# Reading an Interface: A Minibinder on a Lysozyme Inhibitor Domain

The target is a C-type lysozyme inhibitor domain-containing protein from Cyanophyceae, a class of cyanobacteria. Proteins of this family are known for blocking lysozyme, an enzyme that cuts bacterial cell walls. The binder is a minibinder of 94 residues, built mainly from helices.

Target sequence: MRKSIIKKILPAFLFSAILPMTLIQESASAGEAFCVIKGAYNEILFRDQCIFEQFGGNGSFSIWAKSGLIANRESISVYIVQPGIAEVRGLTTAGINSRWGEAKRSNSDRACWVGEDFTICAY

Starting binder sequence: MKSFAELLEILLRKREAAAAANPDRPEFTPEEREEVAREVFELFGVDPDDPQLRFPSPNDEPMTPEEAYMYVTTFLRLSPEKLRERLEAARAAE

Structure prediction before any mutation:
């Protein structure tokens, strides 16, 4: 299944609108990144290299470990629902797509998304 | 409808067939993952435009089409060895 989002935003328009505003690269692009996942008390659940892949054409992304699990999940997916606000899912090895809940992009560290009991940073 | 274990069996077979057909690049490209996911949806009788999307999972949790796509493609990223490990665990839980 191809997401309708891809059909709606594939025109070249997607490539030109951002160039003048991107003097500073995001810490992570498609491919390798460094991920930090924290729990409810800011304890480190994962801190290592990871793979970062964007989808949906709206800044949504998925992360996973280069080997093994990321914070005890096959993958963690951040679905952008509006600017700076996302819904987060963590896929378990048993096939449960657990709902981590809403996250907001941190103003103090733009690489991070902060939820009620988690923080996800991709550098 | 097939079970979660049956889904993993199908994904494992597709993953192994692709690796055998392309040993120099055994991993799926994003385009290949998308095409395989569409084939899986067709095999399971899942219409991505159907508002009552049903897809096999161990807890029968409903999924949006985007969630189901990410679900399938996440498992397609696994190596055949890891996918087989997940399949064995799924069978044991049934």
């Amino acid at each position: 299944m191809r997401k309708s989002i891809i059909k709606k935003i594939l025109p070249a328009f997607l490539f030109s609108a951002i160039l003048p505003m991107t003097l500073i690269q995001e810490s992570a692009s498609a491919g390798e990144a460094f991920c930090v996942i924290k729990g409810a008390y800011n304890e480190i659940l994962f801190r290592d290299q990871c793979i970062f892949e964007q989808f949906g054409g709206n800044g949504s992304f998925s992360i996973w470990a280069k080997s093994g699990l990321i914070a005890n999940r096959e993958s963690i997916s951040v679905y952008i629902v509006q600017p700076g606000i996302a819904e987060v899912r963590g896929l378990t090895t048993a096939g449960i797509n657990s709902r981590w809940g809403e996250a907001k992009r941190s103003n103090s560290d733009r690489a991070c998304w902060v939820g009620e009991d988690f923080t996800i940073c991709a550098y | 409808m097939k079970s979660f274990a049956e889904l993993l069996e199908i994904l494992l077979r597709k993953r192994e067939a692709a690796a055998a057909a392309n040993p120099d690049r055994p991993e799926f490209t994003p385009e290949e993952r998308e095409e395989v996911a569409r084939e899986v949806f067709e095999l399971f009788g899942v219409d991505p435009d159907d508002p009552q999307l049903r897809f096999p999972s161990p807890n029968d949790e409903p999924m949006t089409p985007e969630e189901a796509y990410m679900y399938v493609t996440t498992f397609l990223r696994l190596s055949p060895e890891k996918l087989r490990e997940r399949l064995e665990a799924a069978r044991a839980a049934e």

The site lies mostly on target strands, with nearby loops contributing. It mixes acidic residues (Glu53, Glu74), basic residues (Arg89, Arg99) and greasy or aromatic ones (Phe55, Trp64, Tyr79, Leu91, Ile96). The binder's third helix crosses much of this surface: Glu66 and Met70 sit on Phe55 and Tyr79, Glu67 pairs with Arg89, and Tyr71 and Phe75 reach Leu91. Helix 1, helix 2 and a loop around residues 58 to 61 cover the edges.

Both the structures and the effects described here are computed, with each variant judged on its modelled interface; nothing has been measured. Every swap is in the binder, and every variant is built on the incumbent, the best design so far. A variant replaces the incumbent only if it is predicted to be better.

## p.Phe4Met

Phe4, in helix 1, packs against target residues Ala94 and Gly95. The swap replaces an aromatic ring with a flexible, unbranched side chain that is still hydrophobic.

The variant is predicted to be strongly damaging, and the starting design stays the incumbent. Met4 only grazes Ala94 and Gly95, the binder shifts, and Pro58 loses its contact with target Ile96. A likely reason is that methionine does not replace the broad face of the ring.

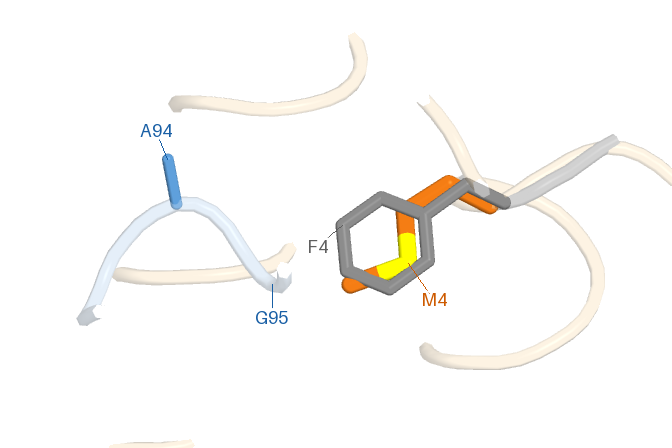
Close-up of p.Phe4Met near target Ala94 and Gly95, with the old binder laid onto the new pose: old side chain gray, new one orange, target residues blue. Dashes in these pictures mark polar contacts in a single prediction; the text follows the consensus of the predictions, so the two can differ.

## p.Phe75Pro

Phe75, in helix 3, packs on target Leu91. Proline is smaller and lacks the backbone N–H that helices normally use for hydrogen bonding.

Predicted affinity is much lower, so the incumbent is unchanged. Pro75 keeps no steady contact with the target, the pose moves, and Leu78 comes away from target Glu74, although Glu67 gains packing on Arg89. Losing the aromatic side chain and straining the helix probably both contribute.

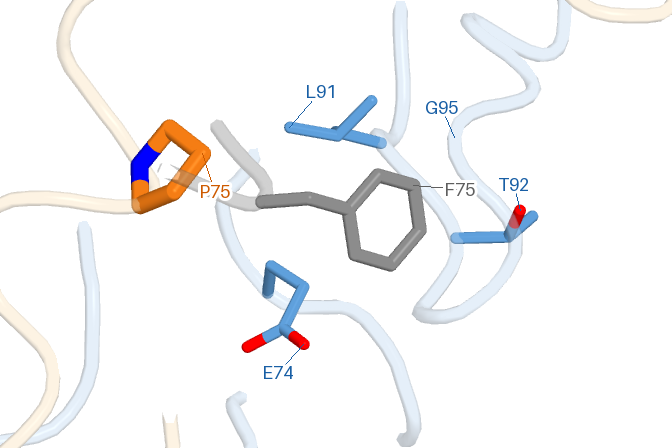
Close-up of p.Phe75Pro with target residues Glu74, Leu91, Thr92 and Gly95.

## p.Phe4Thr/p.Glu61Gln

Two swaps come together here. Phe4 packs on target Ala94 and Gly95, while Glu61, in the loop before helix 3, forms salt bridges with target Arg89 and Arg99. Threonine is small and partly polar; glutamine resembles glutamate in size but has no charge.

The pair is predicted to be strongly damaging, and the incumbent stays. The model does not settle on a reliable placement, so no new contacts can be read. Losing an aromatic and a negative charge is a plausible cause, but the two effects cannot be separated.

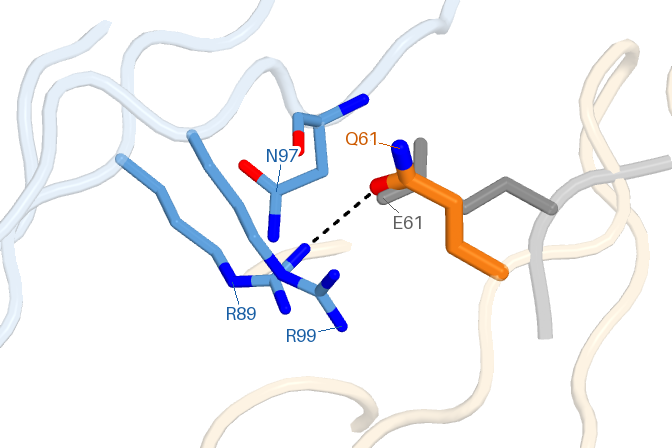
Close-up of p.Glu61Gln with target residues Arg89, Asn97 and Arg99.

## p.Glu67Arg

Glu67, in helix 3, packs on target Tyr79 and forms a salt bridge with target Arg89. The swap reverses its charge.

This variant is predicted to be damaging; the incumbent holds. Arg67 still packs on Tyr79 and also touches Arg89, but now brings one positive charge up to another. Glu61 loses its salt bridge with Arg99, while Phe75 gains packing on Gly95. Charge repulsion is the likely problem, since packing at this position survives.

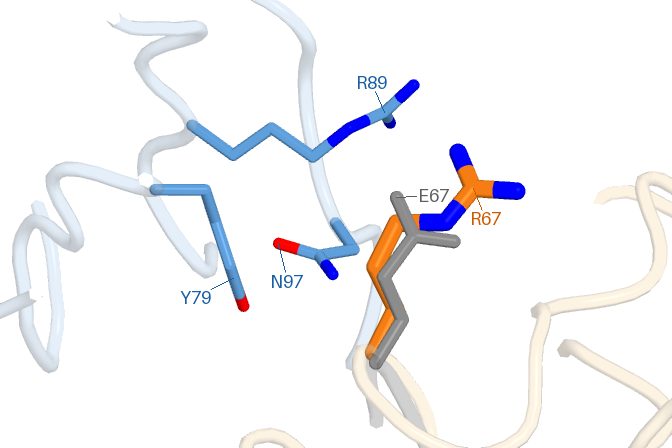
Close-up of p.Glu67Arg with target residues Tyr79, Arg89 and Asn97.

## p.Pro30Gln

Pro30, in helix 2, makes only marginal contact with target Glu53. Glutamine offers a longer, polar side chain without a charge.

The swap is predicted to be advantageous, and the variant becomes the new incumbent. Gln30 packs on Glu53 and hydrogen-bonds to the backbone of target Gln54, although Leu78 loses its packing on Glu74. The gain plausibly comes from a polar side chain that can engage the target's backbone.

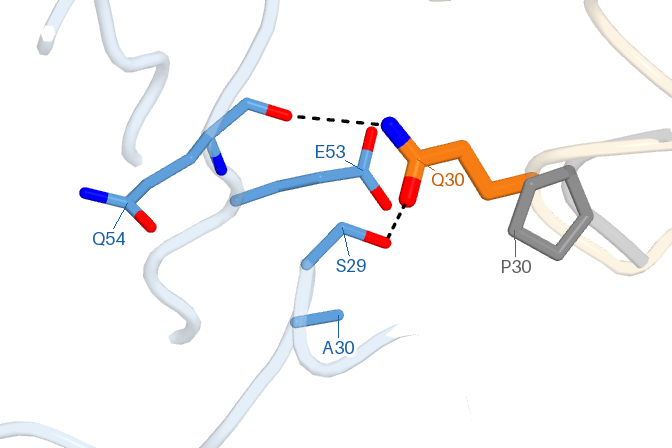
Close-up of p.Pro30Gln with target residues Ser29, Ala30, Glu53 and Gln54.

## p.Glu67Lys

On the Gln30 background, Glu67 again packs on target Tyr79 and pairs with Arg89. Lysine reverses the charge, as arginine does.

Predicted affinity is much lower, and the Gln30 design remains the incumbent. Lys67 keeps Tyr79 and finds a salt bridge with target Glu87, but sits close to like-charged Arg89. Contacts from Pro58 to Ile96, Glu61 to Arg99 and Tyr71 to Asn97 also disappear. The new salt bridge apparently does not make up for placing a positive charge here.

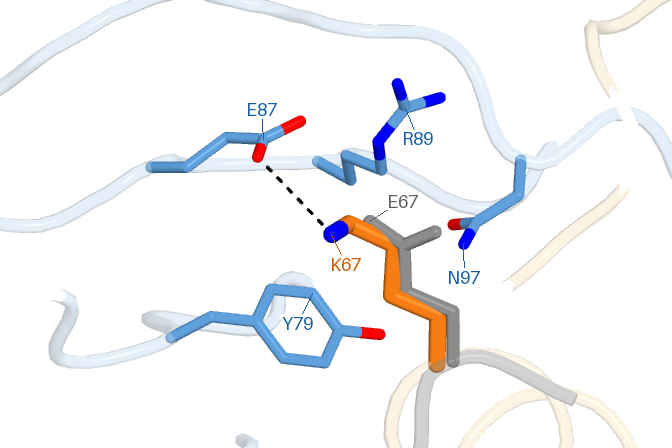
Close-up of p.Glu67Lys with target residues Tyr79, Glu87, Arg89 and Asn97.

## p.Glu67Thr

The same glutamate, with its Tyr79 packing and Arg89 salt bridge, now gives way to a shorter, neutral residue.

The variant is predicted to be damaging, so nothing is carried forward. Thr67 still packs on Tyr79 but no longer engages Arg89. Elsewhere, Glu61 loses its salt bridge with Arg99 and Glu66 its packing on Tyr79. The lost contact with Arg89 is a reasonable explanation.

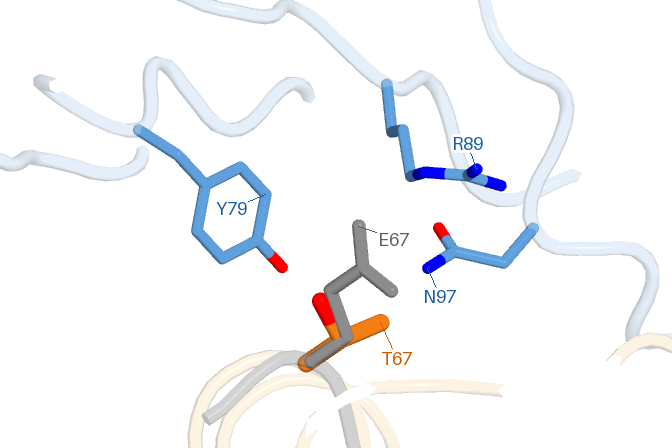
Close-up of p.Glu67Thr with target residues Tyr79, Arg89 and Asn97.

## p.Glu66Thr

Glu66, the neighbor in helix 3, packs on target Phe55 and Tyr79 and has no salt bridge. Threonine removes the charge and shortens the side chain.

The swap is predicted to be tolerated, with no clear change, and the incumbent stays. Thr66 keeps both aromatic contacts. Small packing gains by Phe4, Thr74 and Phe75 accompany the loss of Tyr71's contact with Asn97. The negative charge at 66 seems to matter little, as it has no basic partner among the contacts.

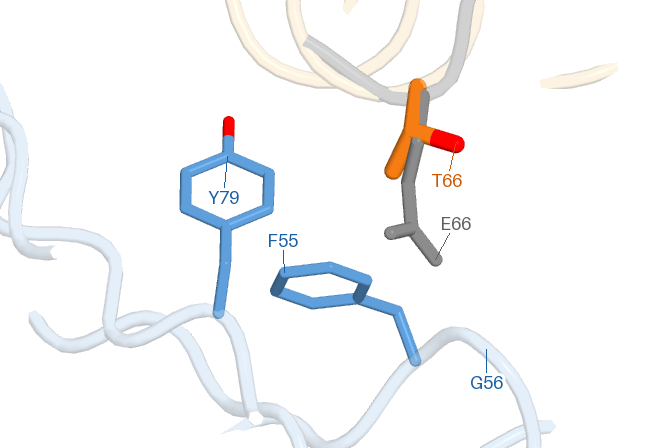
Close-up of p.Glu66Thr with target residues Phe55, Gly56 and Tyr79.

## p.Arg33His/p.Glu66Ala

Arg33, in helix 2, forms a salt bridge with target Glu53; Glu66 packs on Phe55 and Tyr79. Both side chains become smaller in this double variant.

Predicted affinity is about the same, and the incumbent is kept. His33 has no steady contact, Ala66 retains only Tyr79, and the pose shifts. Gln30 loses its hydrogen bond to the Gln54 backbone, while Thr74 gains packing on Glu74 and Ser75. Gains and losses may offset one another, but the pair does not show what either swap does alone.

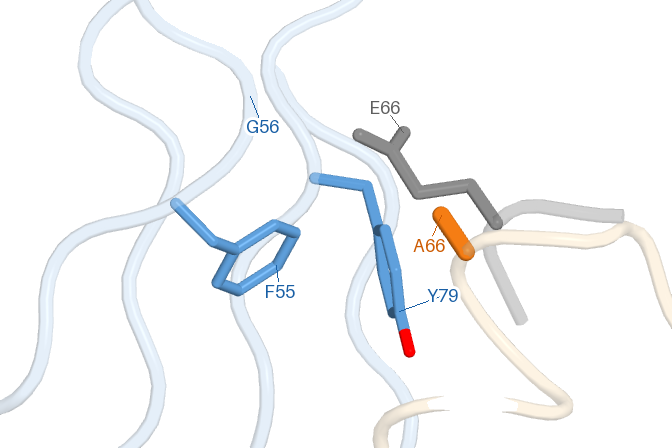
Close-up of p.Glu66Ala with target residues Phe55, Gly56 and Tyr79.

## p.Phe75Tyr

Phe75 packs on target Leu91. Tyrosine keeps the aromatic ring and adds a hydroxyl group.

This swap is predicted to be advantageous, and the incumbent now carries both Gln30 and Tyr75. Tyr75 packs on Leu91 just as phenylalanine does, with no new contact listed. Keeping the ring fits with keeping the packing, but the contacts do not explain the improvement itself.

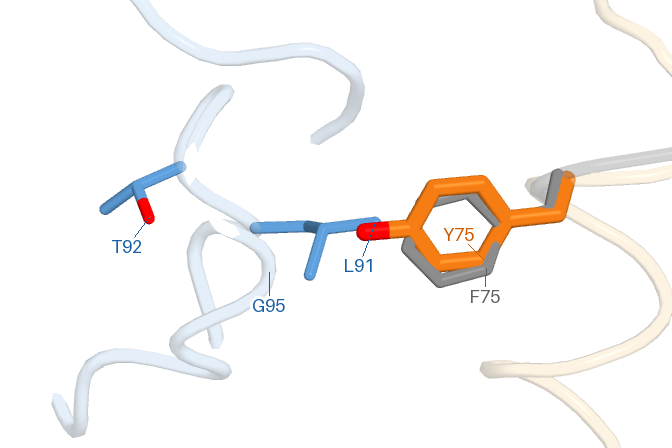
Close-up of p.Phe75Tyr with target residues Leu91, Thr92 and Gly95, the old binder laid onto the new pose.

## p.Glu67Ser

Glu67 still packs on target Tyr79 and holds Arg89 by a salt bridge. Serine is small, polar and uncharged.

The variant is predicted to be damaging, and the incumbent is unchanged. Ser67 forms a hydrogen bond with Tyr79 but leaves Arg89 without a partner at this position. The pose shifts: Thr74 gains contacts with Glu74 and Ser75, while Gln30, Pro58 and Met70 each lose one. As with threonine, the missing Arg89 contact is the likely cost.

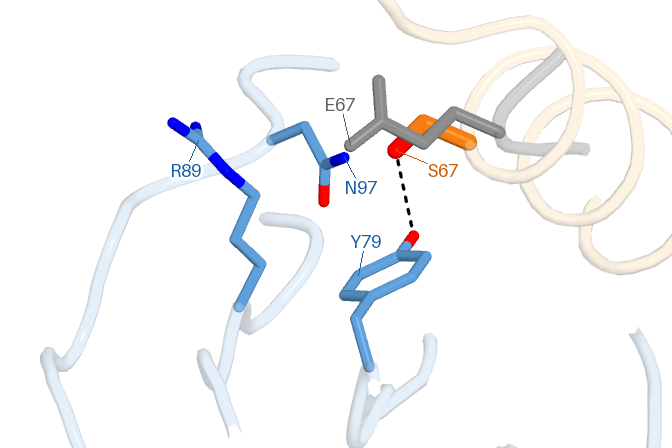
Close-up of p.Glu67Ser with target residues Tyr79, Arg89 and Asn97.

## p.Arg33Ile

Here the Arg33 salt bridge with target Glu53 is tested by a single swap to a greasy, uncharged residue.

Predicted affinity is lower, so Arg33 stays in the incumbent. Ile33 makes no steady contact. Arg77 picks up a salt bridge with Glu53, but Gln30 loses its contacts with Glu53 and Gln54. A hydrophobic residue probably suits this acidic spot poorly; the tolerated double variant with His33 warns against blaming the lost salt bridge alone.

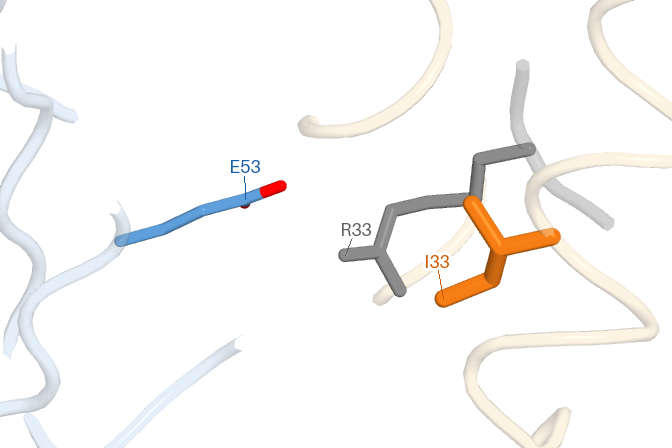
Close-up of p.Arg33Ile with target residue Glu53.

## p.Glu67Val

Glu67, with its Tyr79 packing and Arg89 salt bridge, is now replaced by a compact hydrophobic residue.

The swap is predicted to be tolerated, neither clearly better nor worse, and the incumbent remains. Val67 packs on both Tyr79 and Arg89. Contact with Arg89 without a competing positive charge may compensate for the lost salt bridge, which sets valine apart from the threonine, serine, lysine and arginine variants.

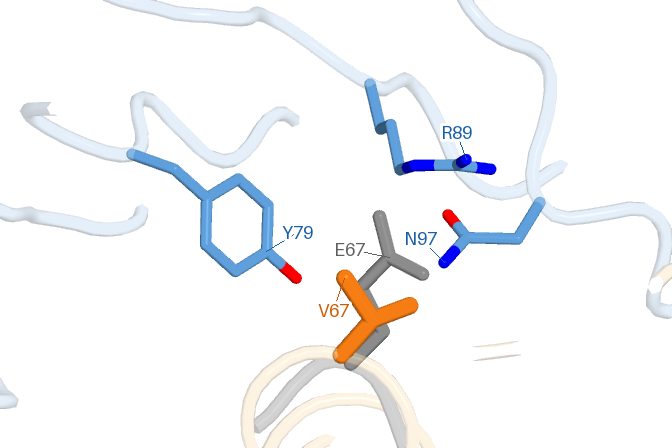
Close-up of p.Glu67Val with target residues Tyr79, Arg89 and Asn97.

## p.Arg38Val

Arg38, in helix 2, has no steady contact with the target. Valine trades its charge for a small hydrophobic surface.

The predicted effect is neutral, and the incumbent does not change. Val38 now packs on target Arg2 and Ile6, near the target's N-terminus. This extra contact brings no clear predicted benefit, a reminder that more contacts need not mean a better interface.

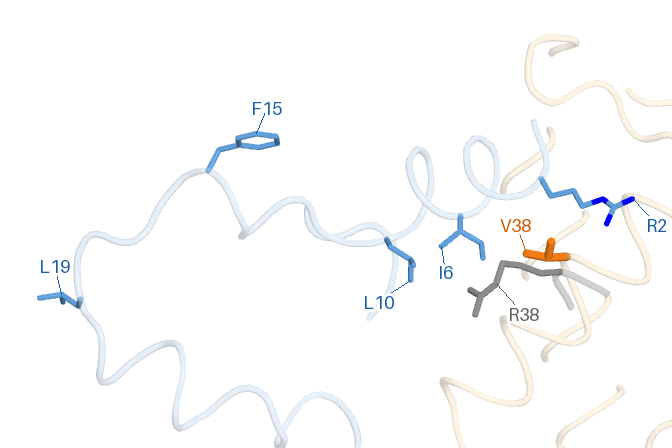
Close-up of p.Arg38Val with target residues Arg2, Ile6, Leu10, Phe15 and Leu19.

## p.Phe41Met/p.Glu67Lys

Phe41, in helix 2, does not steadily touch the target, whereas Glu67 packs on Tyr79 and pairs with Arg89. The lysine swap returns, now on the Tyr75 background and joined by methionine at 41.

The pair is predicted to be strongly damaging, leaving the incumbent in place. Met41 makes no steady contact; Lys67 packs on Tyr79 but crowds Arg89 with like charge. The pose shifts, and Gln30 loses its contacts with Glu53 and Gln54. Repulsion at 67 fits the earlier lysine result, though any share due to Met41 is unknown.

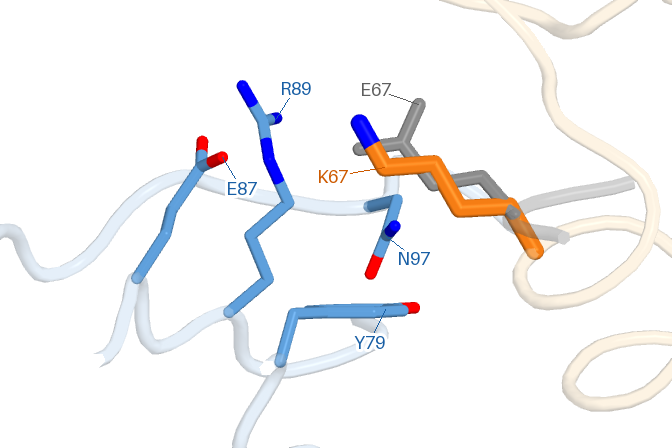
Close-up of p.Glu67Lys with target residues Tyr79, Glu87, Arg89 and Asn97.

## p.Gln30Glu

Gln30 packs on target Glu53 and hydrogen-bonds to the Gln54 backbone. Glutamate is nearly the same size but negatively charged.

The swap is predicted to be damaging, so Gln30 is retained. Glu30 loses both contacts and sits near Glu53, a like charge; Arg77 gains a salt bridge with Glu53. Since size hardly changes, charge repulsion is the simplest explanation.

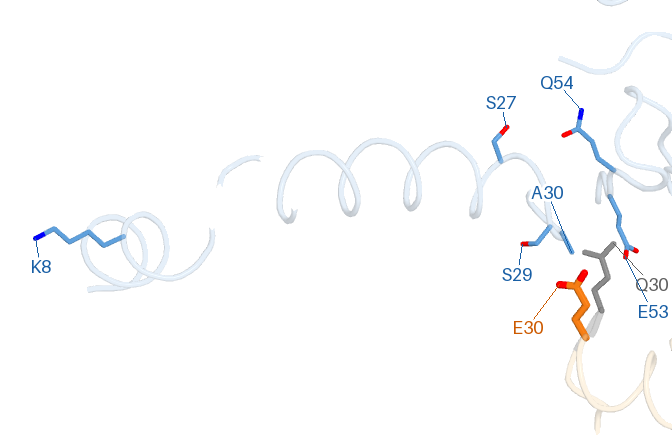
Close-up of p.Gln30Glu with target residues Lys8, Ser27, Ser29, Ala30, Glu53 and Gln54.

## p.Thr73Ser/p.Lys82Tyr

Thr73, in helix 3, has no steady target contact, and Lys82, in helix 4, barely reaches target Gly68. Serine is a small change; tyrosine brings an aromatic ring with a hydroxyl.

Together they are predicted to be advantageous, and both enter the incumbent. Ser73 still makes no steady contact, while Tyr82 packs on target Glu74 and hydrogen-bonds to it. Those contacts plausibly help, but neither swap is tested alone, so the credit stays shared.

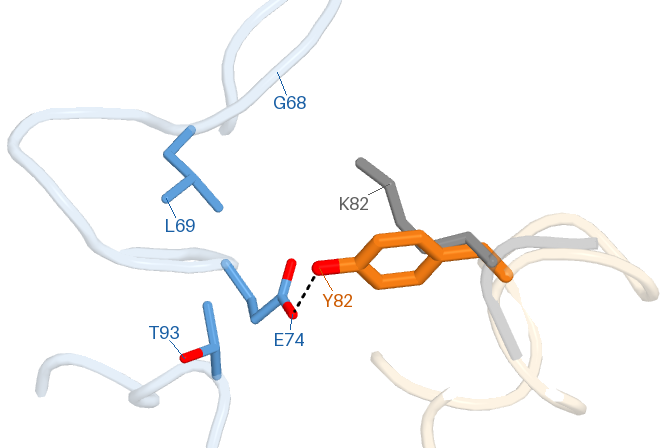
Close-up of p.Lys82Tyr with target residues Gly68, Leu69, Glu74 and Thr93.

## p.Arg33Asp/p.Met70Tyr

Arg33 forms its salt bridge with target Glu53, and Met70, in helix 3, packs on Phe55 and Tyr79. The first swap reverses a charge; the second replaces a flexible side chain with a bulkier, rigid ring.

Predicted affinity is much lower, and the incumbent stands. No dependable pose emerges, so new contacts cannot be described. An acidic residue facing Glu53 would be expected to repel it, but the contribution of Tyr70 cannot be isolated.

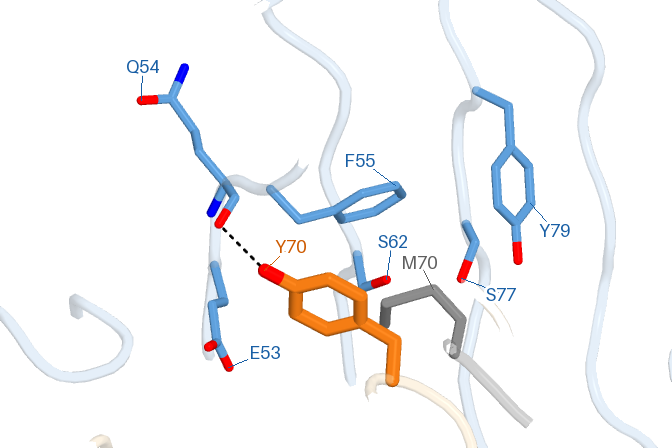
Close-up of p.Met70Tyr with target residues Glu53, Gln54, Phe55, Ser62, Ser77 and Tyr79.

## The best design

The best design overall is the variant carrying p.Pro30Gln/p.Thr73Ser/p.Phe75Tyr/p.Lys82Tyr. Its predicted affinity is much higher than that of the starting design, and its modelled interface is confident.

Final binder sequence: MKSFAELLEILLRKREAAAAANPDRPEFTQEEREEVAREVFELFGVDPDDPQLRFPSPNDEPMTPEEAYMYVSTYLRLSPEYLRERLEAARAAE

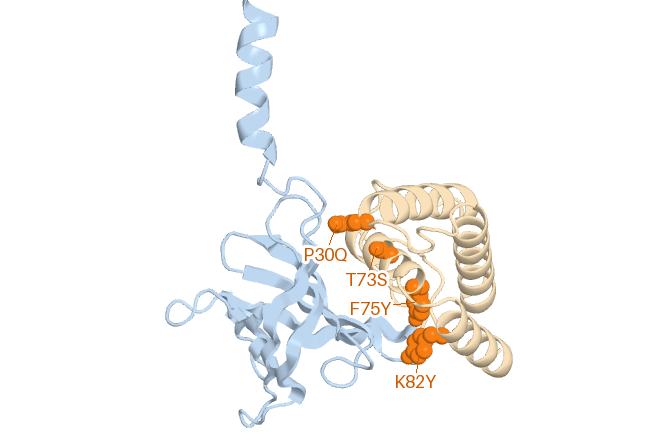
The whole final complex, target pale blue and binder pale orange, with the side chains that differ from the start as orange spheres.

## What this target wants from a binder

The predictions favor a binder that matches each patch of the site in kind. Near target Ala94 and Gly95, position 4 favors phenylalanine; methionine is a poor substitute. Against Leu91, position 75 wants an aromatic, with tyrosine preferred over phenylalanine and proline best avoided.

Around acidic Glu53, position 30 favors neutral, polar glutamine over glutamate. Position 33 is best left as arginine: isoleucine is unfavorable, and aspartate fails in a pair, though histidine is tolerated in another.

Position 67 should engage both Tyr79 and Arg89. Glutamate does so with a matching charge, and valine is tolerated through packing; lysine and arginine bring repulsion, while serine and threonine lose Arg89. Next door, position 66 is forgiving. Keeping Glu61 opposite Arg89 and Arg99, and Met70 on Phe55 and Tyr79, is the cautious choice, since both were changed only within damaging pairs.

Finally, tyrosine at 82 looks promising beside Glu74, though its benefit is not separated from that of Ser73. The broader predicted lesson is to match charge and shape to the local surface before seeking additional contacts.